Substitutions in a minibinder directed at a MalT-like TPR region protein

The target is a MalT-like TPR region domain-containing protein from Sphingobacterium, possibly a single domain of it.

Target sequence: MGDSCMRHVEEHWQTLTLSANGAFEKGDWQQAMSLYNDALYRAEVLNDHIGDCVRLKIPFIQVFLISCNNLASMYQQLGKDDEGENMLKRSIHYLFHLIRRKQIDFVEIQSDLRAAIANYASFVQQSDEGDAKRRHLVEMVNEQLLENDLITTDQ

Starting binder sequence: MSISALLNMSPEELVKIAKKAMKKDPDIDEDLKKQAEKVIAEIEDDDDDDDSSDTKVLLLFLLLLMILN

Computed backbone of the complex, before any changes:
Amino acid sequence: MGDSCMRHVEEHWQTLTLSANGAFEKGDWQQAMSLYNDALYRAEVLNDHIGDCVRLKIPFIQVFLISCNNLASMYQQLGKDDEGENMLKRSIHYLFHLIRRKQIDFVEIQSDLRAAIANYASFVQQSDEGDAKRRHLVEMVNEQLLENDLITTDQ
Amino acid sequence: MSISALLNMSPEELVKIAKKAMKKDPDIDEDLKKQAEKVIAEIEDDDDDDDSSDTKVLLLFLLLLMILN
Repeated sequence: MGDSCMRHVEEHWQTLTLSANGAFEKGDWQQAMSLYNDALYRAEVLNDHIGDCVRLKIPFIQVFLISCNNLASMYQQLGKDDEGENMLKRSIHYLFHLIRRKQIDFVEIQSDLRAAIANYASFVQQSDEGDAKRRHLVEMVNEQLLENDLITTDQ
Repeated sequence: MSISALLNMSPEELVKIAKKAMKKDPDIDEDLKKQAEKVIAEIEDDDDDDDSSDTKVLLLFLLLLMILN
């Protein structure tokens, strides 16, 4: 994809996100959901062209995480907490997928990974099962770190 | 303290928060406290900016999610 096209995708993501935020603030949930989904699609296009994003310094991971978090907030607003939770958990698995595939070095993604983890932890903290879900999250992240050789088993 | 506030903290600030929390709360699980003390010691002894250093900060962040509730 050409550099001008990549810049247009990023700009379109920004426009859609701002419009969705406006609809959300007005309580127009159907329009907000539609616009946030359109923004997520643009974020996914950027994430299909990682090499171009790195070269052009397009923050494709941050863009994707913002879109996932916005949709999770929409799901929560609609009483669909399980869908919001799943969206945020998928975002964490996606970041580990990038690490496992060597698409991004851990040192370059570690702050985004902490943000994705924090987004999930904050989301589930509002439920009665929050403490158990946070424990399971920490267990899952430790498993992923081990599977990607970022930690060692210490007995 | 909010989870997002932890994201804005330096490794040194995270260490201070962890030490304070463990000293203040006697009911913290002993294995969790032992793990946190080990990671803190590794962070304080490590001047290297490689993947190992970033991994230790992430581990401390995860432990704080467990400790701070």

All structures and binding outcomes described here are computational predictions, and none has been measured.

Round 1 changes phenylalanine 61 to glutamine in the binder's fourth helix, and the prediction is that it may well bind far less avidly. Phe61 lies against target Arg114 and Ile117, whereas the variant cannot be placed reliably on the target. In this setting, the ring's nonpolar surface appears hard to give up. The starting design remains the template, the best design so far.

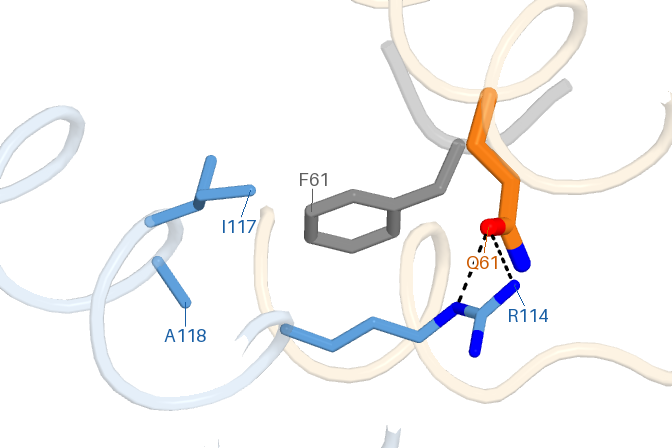
Phenylalanine 61 to glutamine beside target Arg114, Ile117 and Ala118, with the old side chain gray, the new one orange and target residues blue. Throughout, dashed lines are the polar contacts of just the one model drawn; the text counts only contacts that most of the models share.

In round 2, serine 4 to glutamine, in the first helix, is predicted to make the binder stickier toward the target. Ser4 has no consistent partner, but Gln4 hydrogen-bonds to target Asn119 and Ser122, and binder Phe61 gains contact with target Ala118. The longer amide probably reaches polar groups that serine cannot. This variant becomes the template.

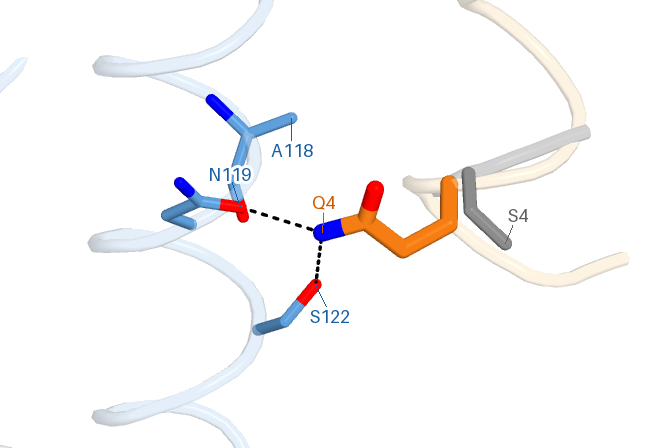
Serine 4 to glutamine, with target Ala118, Asn119 and Ser122.

Round 3 combines aspartate 51 to glutamate with phenylalanine 61 to tyrosine, and the computed outcome is a much looser binder than the template. Asp51 had rested on target Val107, and Phe61 on target Arg114, Ile117 and Ala118, but no dependable complex now emerges. The added hydroxyl or the longer acid may fit poorly, and neither is kept.

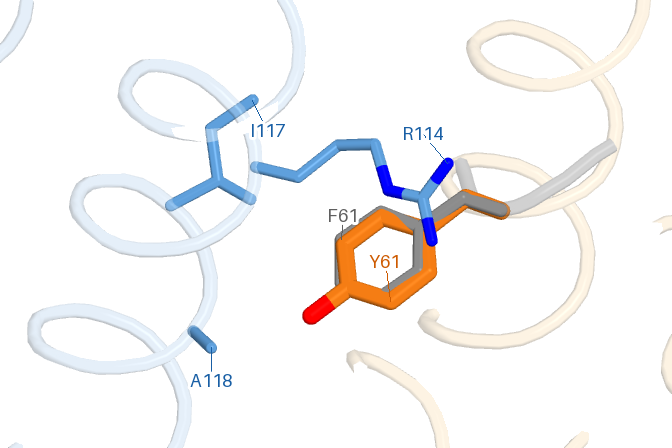
Phenylalanine 61 to tyrosine, with target Arg114, Ile117 and Ala118.

Consider, in round 4, aspartate 54 to lysine, phenylalanine 61 to leucine and leucine 65 to alanine. Predicted affinity is sharply lowered. In the template, these fourth-helix residues span the target from Phe106 and Gln110 to Arg134 and Val138, while the variant's placement is uncertain. Reversing a charge while shrinking nonpolar side chains may disturb too much of that surface, and the set is dropped.

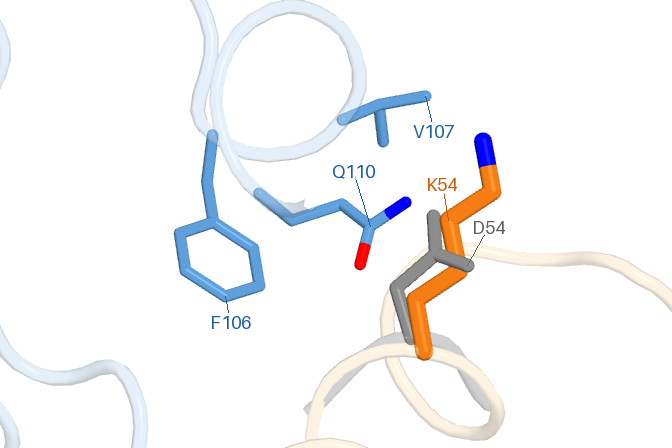
Aspartate 54 to lysine, laid onto the earlier design's pose, with target Phe106, Val107 and Gln110.

The valine 57 to isoleucine variant of round 5 is predicted to bind about as well as the template. Either side chain only grazes target Arg114, so the extra carbon seems to find little to cover. A salt bridge from binder Lys38 to target Asp154 disappears at no evident cost. The template retains valine.

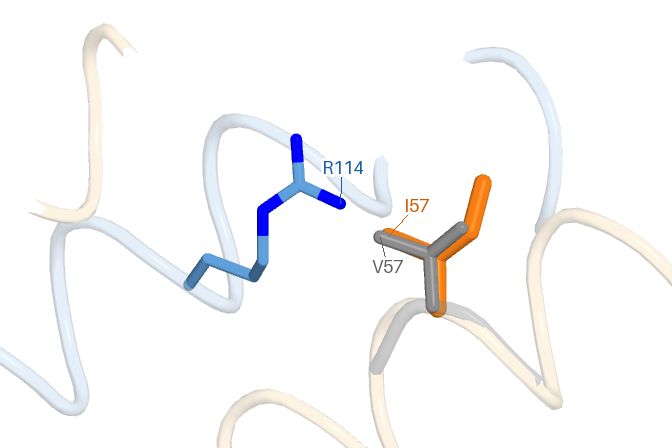
Valine 57 to isoleucine, with target Arg114.

With leucine 58 to asparagine and leucine 62 to valine in round 6, the binder is expected to bind far less avidly. Leu58 had met target Phe106, Arg114 and Leu145, and Leu62 target Ile117, Val138 and Val141. The variant finds no convincing position, plausibly because a polar amide and a shorter side chain leave this largely hydrophobic patch poorly filled. Both leucines stay.

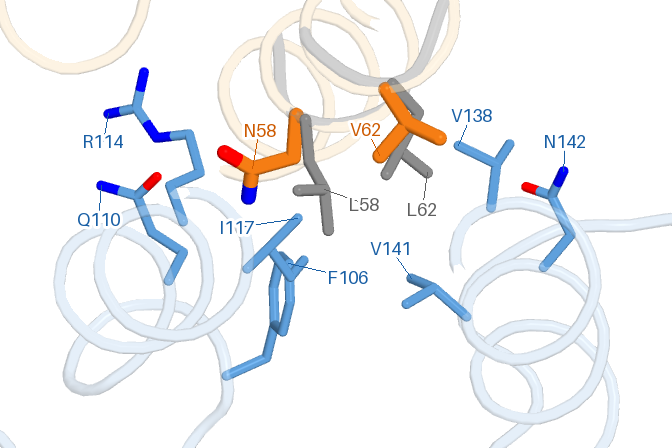
Leucine 58 to asparagine and leucine 62 to valine, laid onto the earlier design's pose, with target residues including Phe106, Ile117, Val138 and Val141.

In round 7, glutamine 35 to arginine and methionine 66 to leucine render the modelled binder stickier. Leu66 keeps methionine's contacts with target Arg135 and Val138 and adds Arg134, while binder Asn69 gains a hydrogen bond to target Asp131. Arg35, in the third helix, merely brushes target Asn142. Branched leucine may seat the end of the fourth helix better, although its effect is not isolated. Both substitutions enter the template.

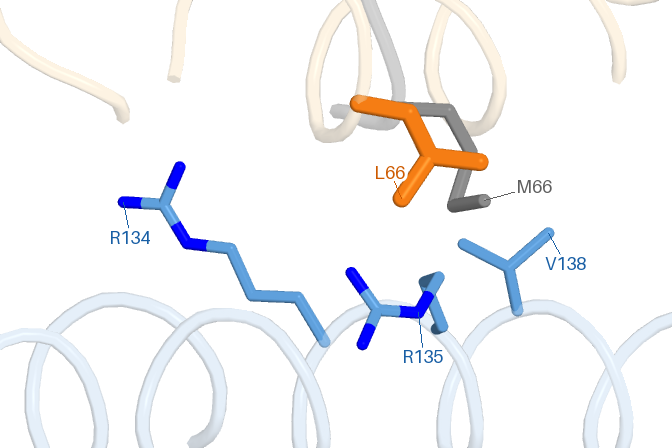
Methionine 66 to leucine, with target Arg134, Arg135 and Val138.

Round 8 pairs phenylalanine 61 to tyrosine with leucine 66 to phenylalanine, for a predicted outcome of much looser binding. Their predecessors bore on target Arg114 and Ile117 and on target Arg134, Arg135 and Val138, respectively, but the new complex is too uncertain to interpret. Added bulk at either site could be responsible. The template stands.

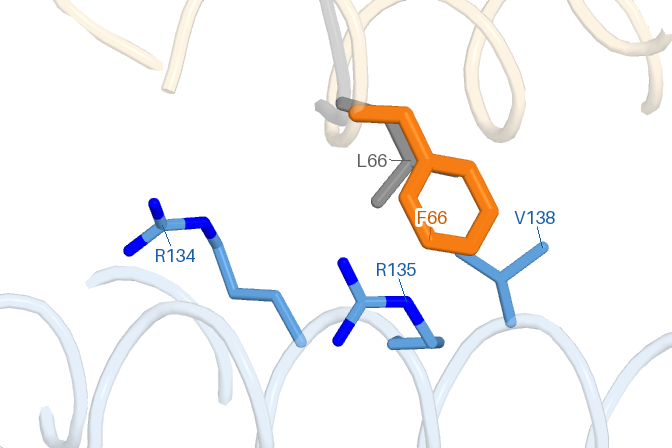
Leucine 66 to phenylalanine, with target Arg134, Arg135 and Val138.

Round 9 considers glutamine 4 to phenylalanine with phenylalanine 61 to tyrosine. Computed affinity falls steeply. Phe4 covers target Ala118, Asn119 and Ser122 but cannot make glutamine's hydrogen bonds. Tyr61 bonds to the backbone of target Arg114 while losing Ile117. Tyrosine here has repeatedly accompanied large predicted losses, though never as the sole change. Neither substitution is adopted.

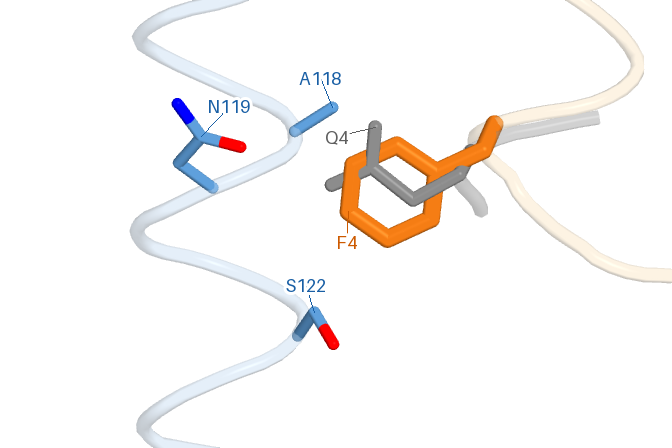
Glutamine 4 to phenylalanine, with target Ala118, Asn119 and Ser122.

The round 10 variant, aspartate 54 to tyrosine with leucine 66 to phenylalanine, is predicted to be a far weaker binder. Tyr54 trades target Phe106 for Val107, keeping Gln110, and Phe66 loses target Arg134. Hydrogen bonds from binder Leu65 to target Arg134 and from binder Asn69 to target Asp131 also vanish, suggesting that the rings unsettle the helix's fit. The pair is discarded.

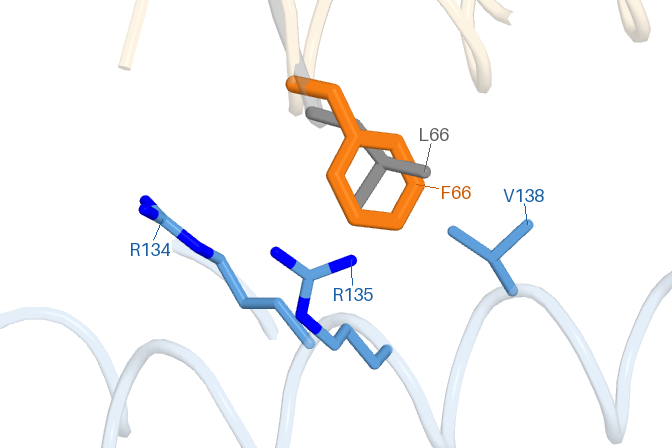
Leucine 66 to phenylalanine, with target Arg134, Arg135 and Val138.

With leucine 7 to alanine and aspartate 51 to glutamine in round 11, the binder is expected to bind more avidly. Ala7 gives up target Ala115 and Ala118, but it and binder Met9 form backbone hydrogen bonds with target Arg114, perhaps because the smaller residue allows a closer approach. Uncharged Gln51 moves from target Val107 to Phe106 and Leu150. Although binder Asn69 loses its bond to target Asp131, both substitutions are carried forward.

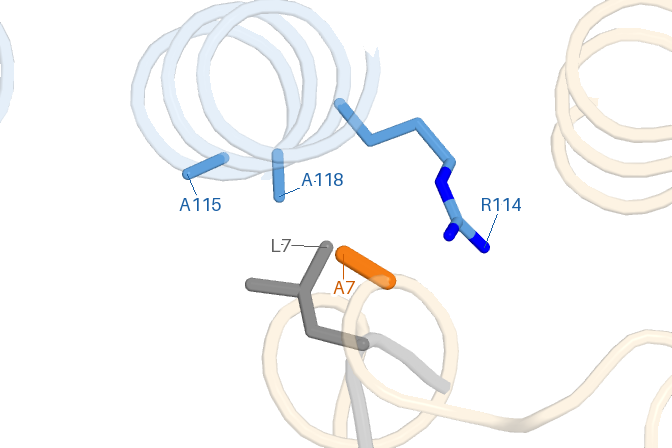
Leucine 7 to alanine, with target Arg114, Ala115 and Ala118.

In round 12, isoleucine 3 to arginine and aspartate 50 to asparagine make the binder less sticky in the prediction. Arg3 retains target Ala118 and Ala121 and adds a hydrogen bond to Gln125, but brings its positive charge near target Arg134. That repulsion may outweigh the new bond, since position 50 loses only a faint contact with target Val107. The template is unchanged.

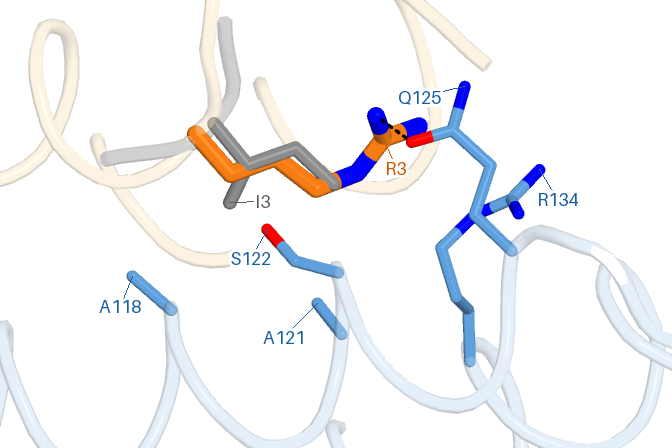
Isoleucine 3 to arginine, with target Ala118, Ala121, Gln125 and Arg134.

Round 13 introduces glutamine 4 to methionine and leucine 62 to alanine, and the computed outcome is looser binding. Met4 settles on target Ala118, replacing a glutamine only lightly engaged in this template. Ala62 scarcely reaches target Val138 and abandons Ile117 and Val141, probably leaving a hydrophobic gap. A new salt bridge between binder Arg35 and target Glu139 does not rescue the variant, which is set aside.

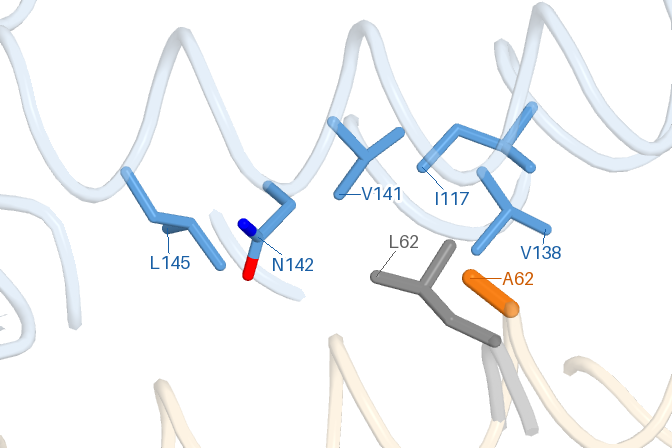
Leucine 62 to alanine, with target Ile117, Val138 and Val141.

Consider, in round 14, aspartate 54 to leucine, threonine 55 to isoleucine and phenylalanine 61 to glutamine. Predicted affinity is raised, and this variant becomes the template. Leu54 lies against target Val107 and Gln110, with a backbone hydrogen bond to the latter, and Ile55 turns glancing contacts with target Phe106 and Leu150 into real packing. Gln61 leaves target Ile117 and Ala118 but hydrogen-bonds to Arg114, including its backbone.

The same glutamine fared very poorly alone in round 1. The new nonpolar contacts, or earlier changes around target Arg114, may now hold the helix where the amide is useful, but no single substitution can be credited.

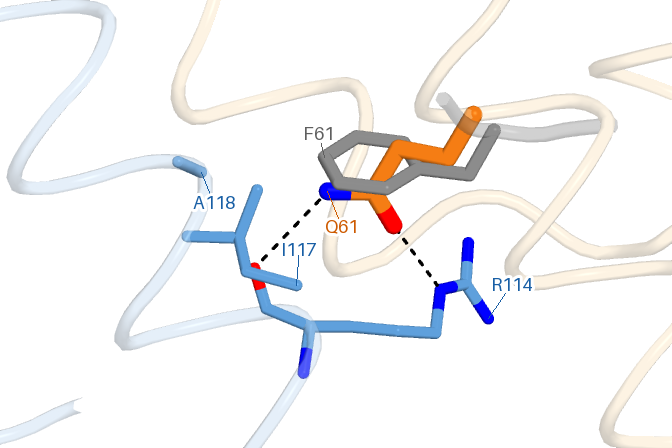
Phenylalanine 61 to glutamine, with target Arg114, Ile117 and Ala118.

The round 15 variant, leucine 59 to methionine with asparagine 69 to serine, shows essentially no difference in predicted binding. Position 59 is marginal before and after, skimming target Ile151. Terminal Asn69 hydrogen-bonds to target Asp131 and Arg134 in the template, whereas Ser69 hardly reaches them, so these bonds seem to add little. Neither change is retained.

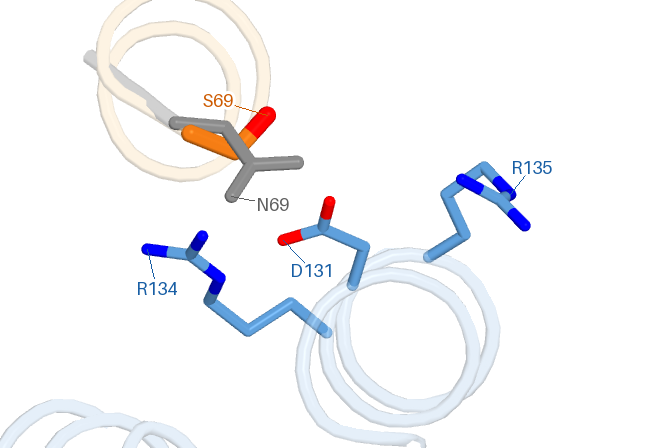
Asparagine 69 to serine, with target Asp131, Arg134 and Arg135.

With leucine 65 to isoleucine in round 16, the binder is expected to bind much as before. Ile65 keeps target Ala121 and exchanges a backbone hydrogen bond to target Arg134 for packing against it. The site apparently accepts either isomer, and the template keeps leucine.

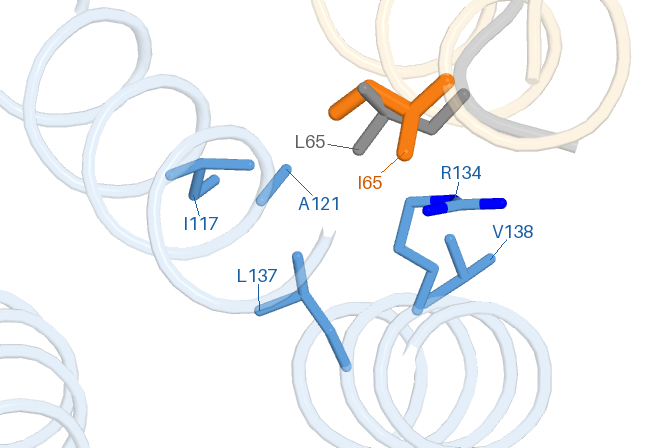
Leucine 65 to isoleucine, with target Ile117, Ala121, Arg134 and Val138.

In round 17, isoleucine 3 to valine, leucine 14 to phenylalanine and leucine 66 to serine leave the modelled binder far less sticky. Small, polar Ser66 keeps only a trace of contact with target Val138, losing Arg134 and Arg135. Val3 shifts from target Ala121, Ser122 and Gln125 toward Ala115, and binder Gln4 loses its bond to target Asn119. Phe14, in the second helix, has no lasting target contact. Both the first and fourth helices seem disturbed, and the set is dropped.

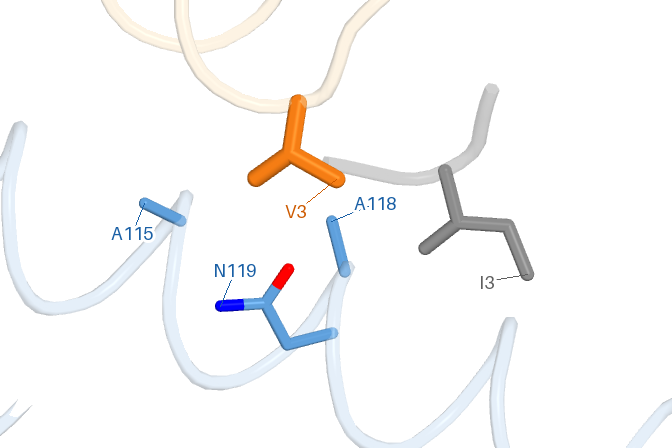
Isoleucine 3 to valine, with the old binder laid onto the new pose, beside target Ala115, Ala118 and Asn119.

Round 18 brings together isoleucine 3 to valine, glutamate 42 to lysine and leucine 65 to isoleucine, with predicted binding on par with the template. Val3 loosens isoleucine's contacts from target Ala118 to Gln125, Lys42 just skirts target Gln155, and Ile65 again meets target Ala121 and Arg134. Valine's tolerance here points toward Ser66 or Phe14 as the problem in round 17. The template stays.

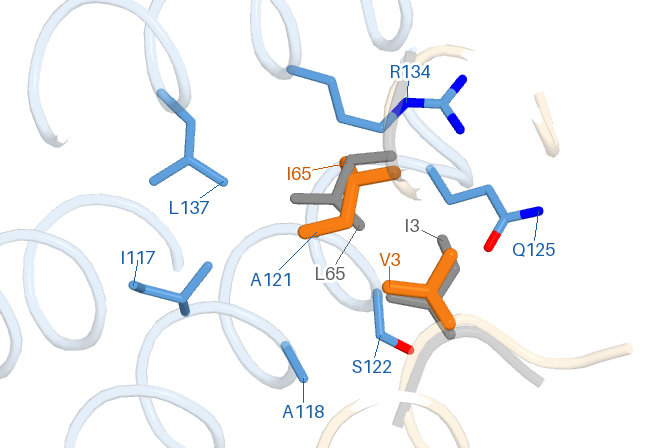
Isoleucine 3 to valine and leucine 65 to isoleucine, with target residues including Ala118, Ala121, Gln125 and Arg134.

Round 19 considers glutamine 4 to lysine with leucine 59 to proline. Predicted affinity drops greatly, and no credible complex forms. Gln4 had hydrogen-bonded to target Asn119, whereas Leu59 had only brushed residues such as target Leu145 and Ile151. Proline lacks the backbone hydrogen that a helix needs and probably distorts the fourth helix, although lysine may contribute. Neither is kept.

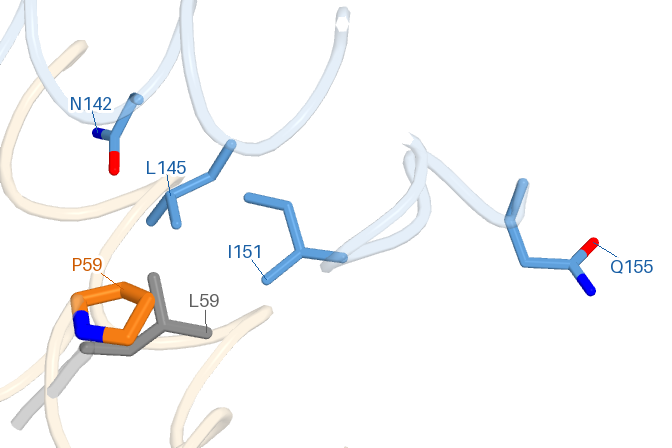
Leucine 59 to proline, with target Asn142, Leu145, Ile151 and Gln155.

The best design overall is the round 14 template, which has a confidently modelled interface and is predicted to bind far better than the start. It has acquired Gln4, Ala7, Arg35, Gln51, Leu54, Ile55, Gln61 and Leu66.

Final binder sequence: MSIQALANMSPEELVKIAKKAMKKDPDIDEDLKKRAEKVIAEIEDDDDDDQSSLIKVLLLQLLLLLILN

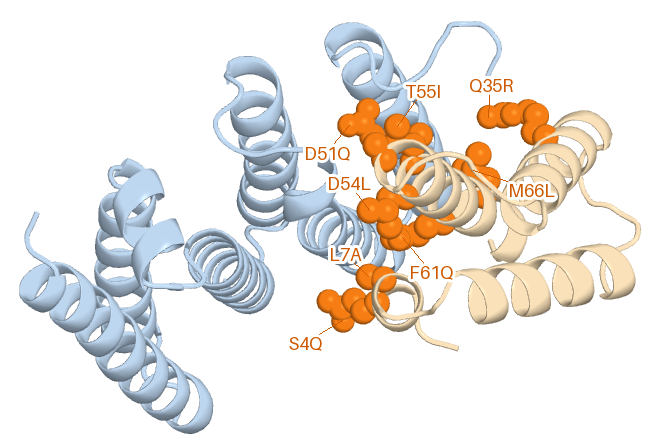
The final complex, with the target pale blue, the binder pale orange and side chains that differ from the start as orange spheres.

Against this target, the predictions favor an unbroken fourth helix with medium-sized aliphatic side chains. Binder Leu54, Ile55 and Leu58 cover the patch of target Phe106, Val107, Leu145 and Leu150, with neutral Gln51 alongside. Binder Leu62 fills the site formed by target Ile117, Val138 and Val141, Leu66 rests on target Arg134, Arg135 and Val138, and position 65 accepts leucine or isoleucine.

Polar contacts center on target Arg114, which bonds to the binder backbone around a small Ala7 and to Gln61, a residue favored only in the later setting. The first helix also benefits from glutamine at position 4, reaching target Asn119, and suits a branched nonpolar residue at position 3.

The predictions discourage smaller or polar replacements at binder positions 58, 62 and 66, tyrosine at 54 or 61, phenylalanine at 66, a positive charge at 3 near target Arg134, and proline within the fourth helix. Each of these was tried only alongside other substitutions, so the warnings remain inferences.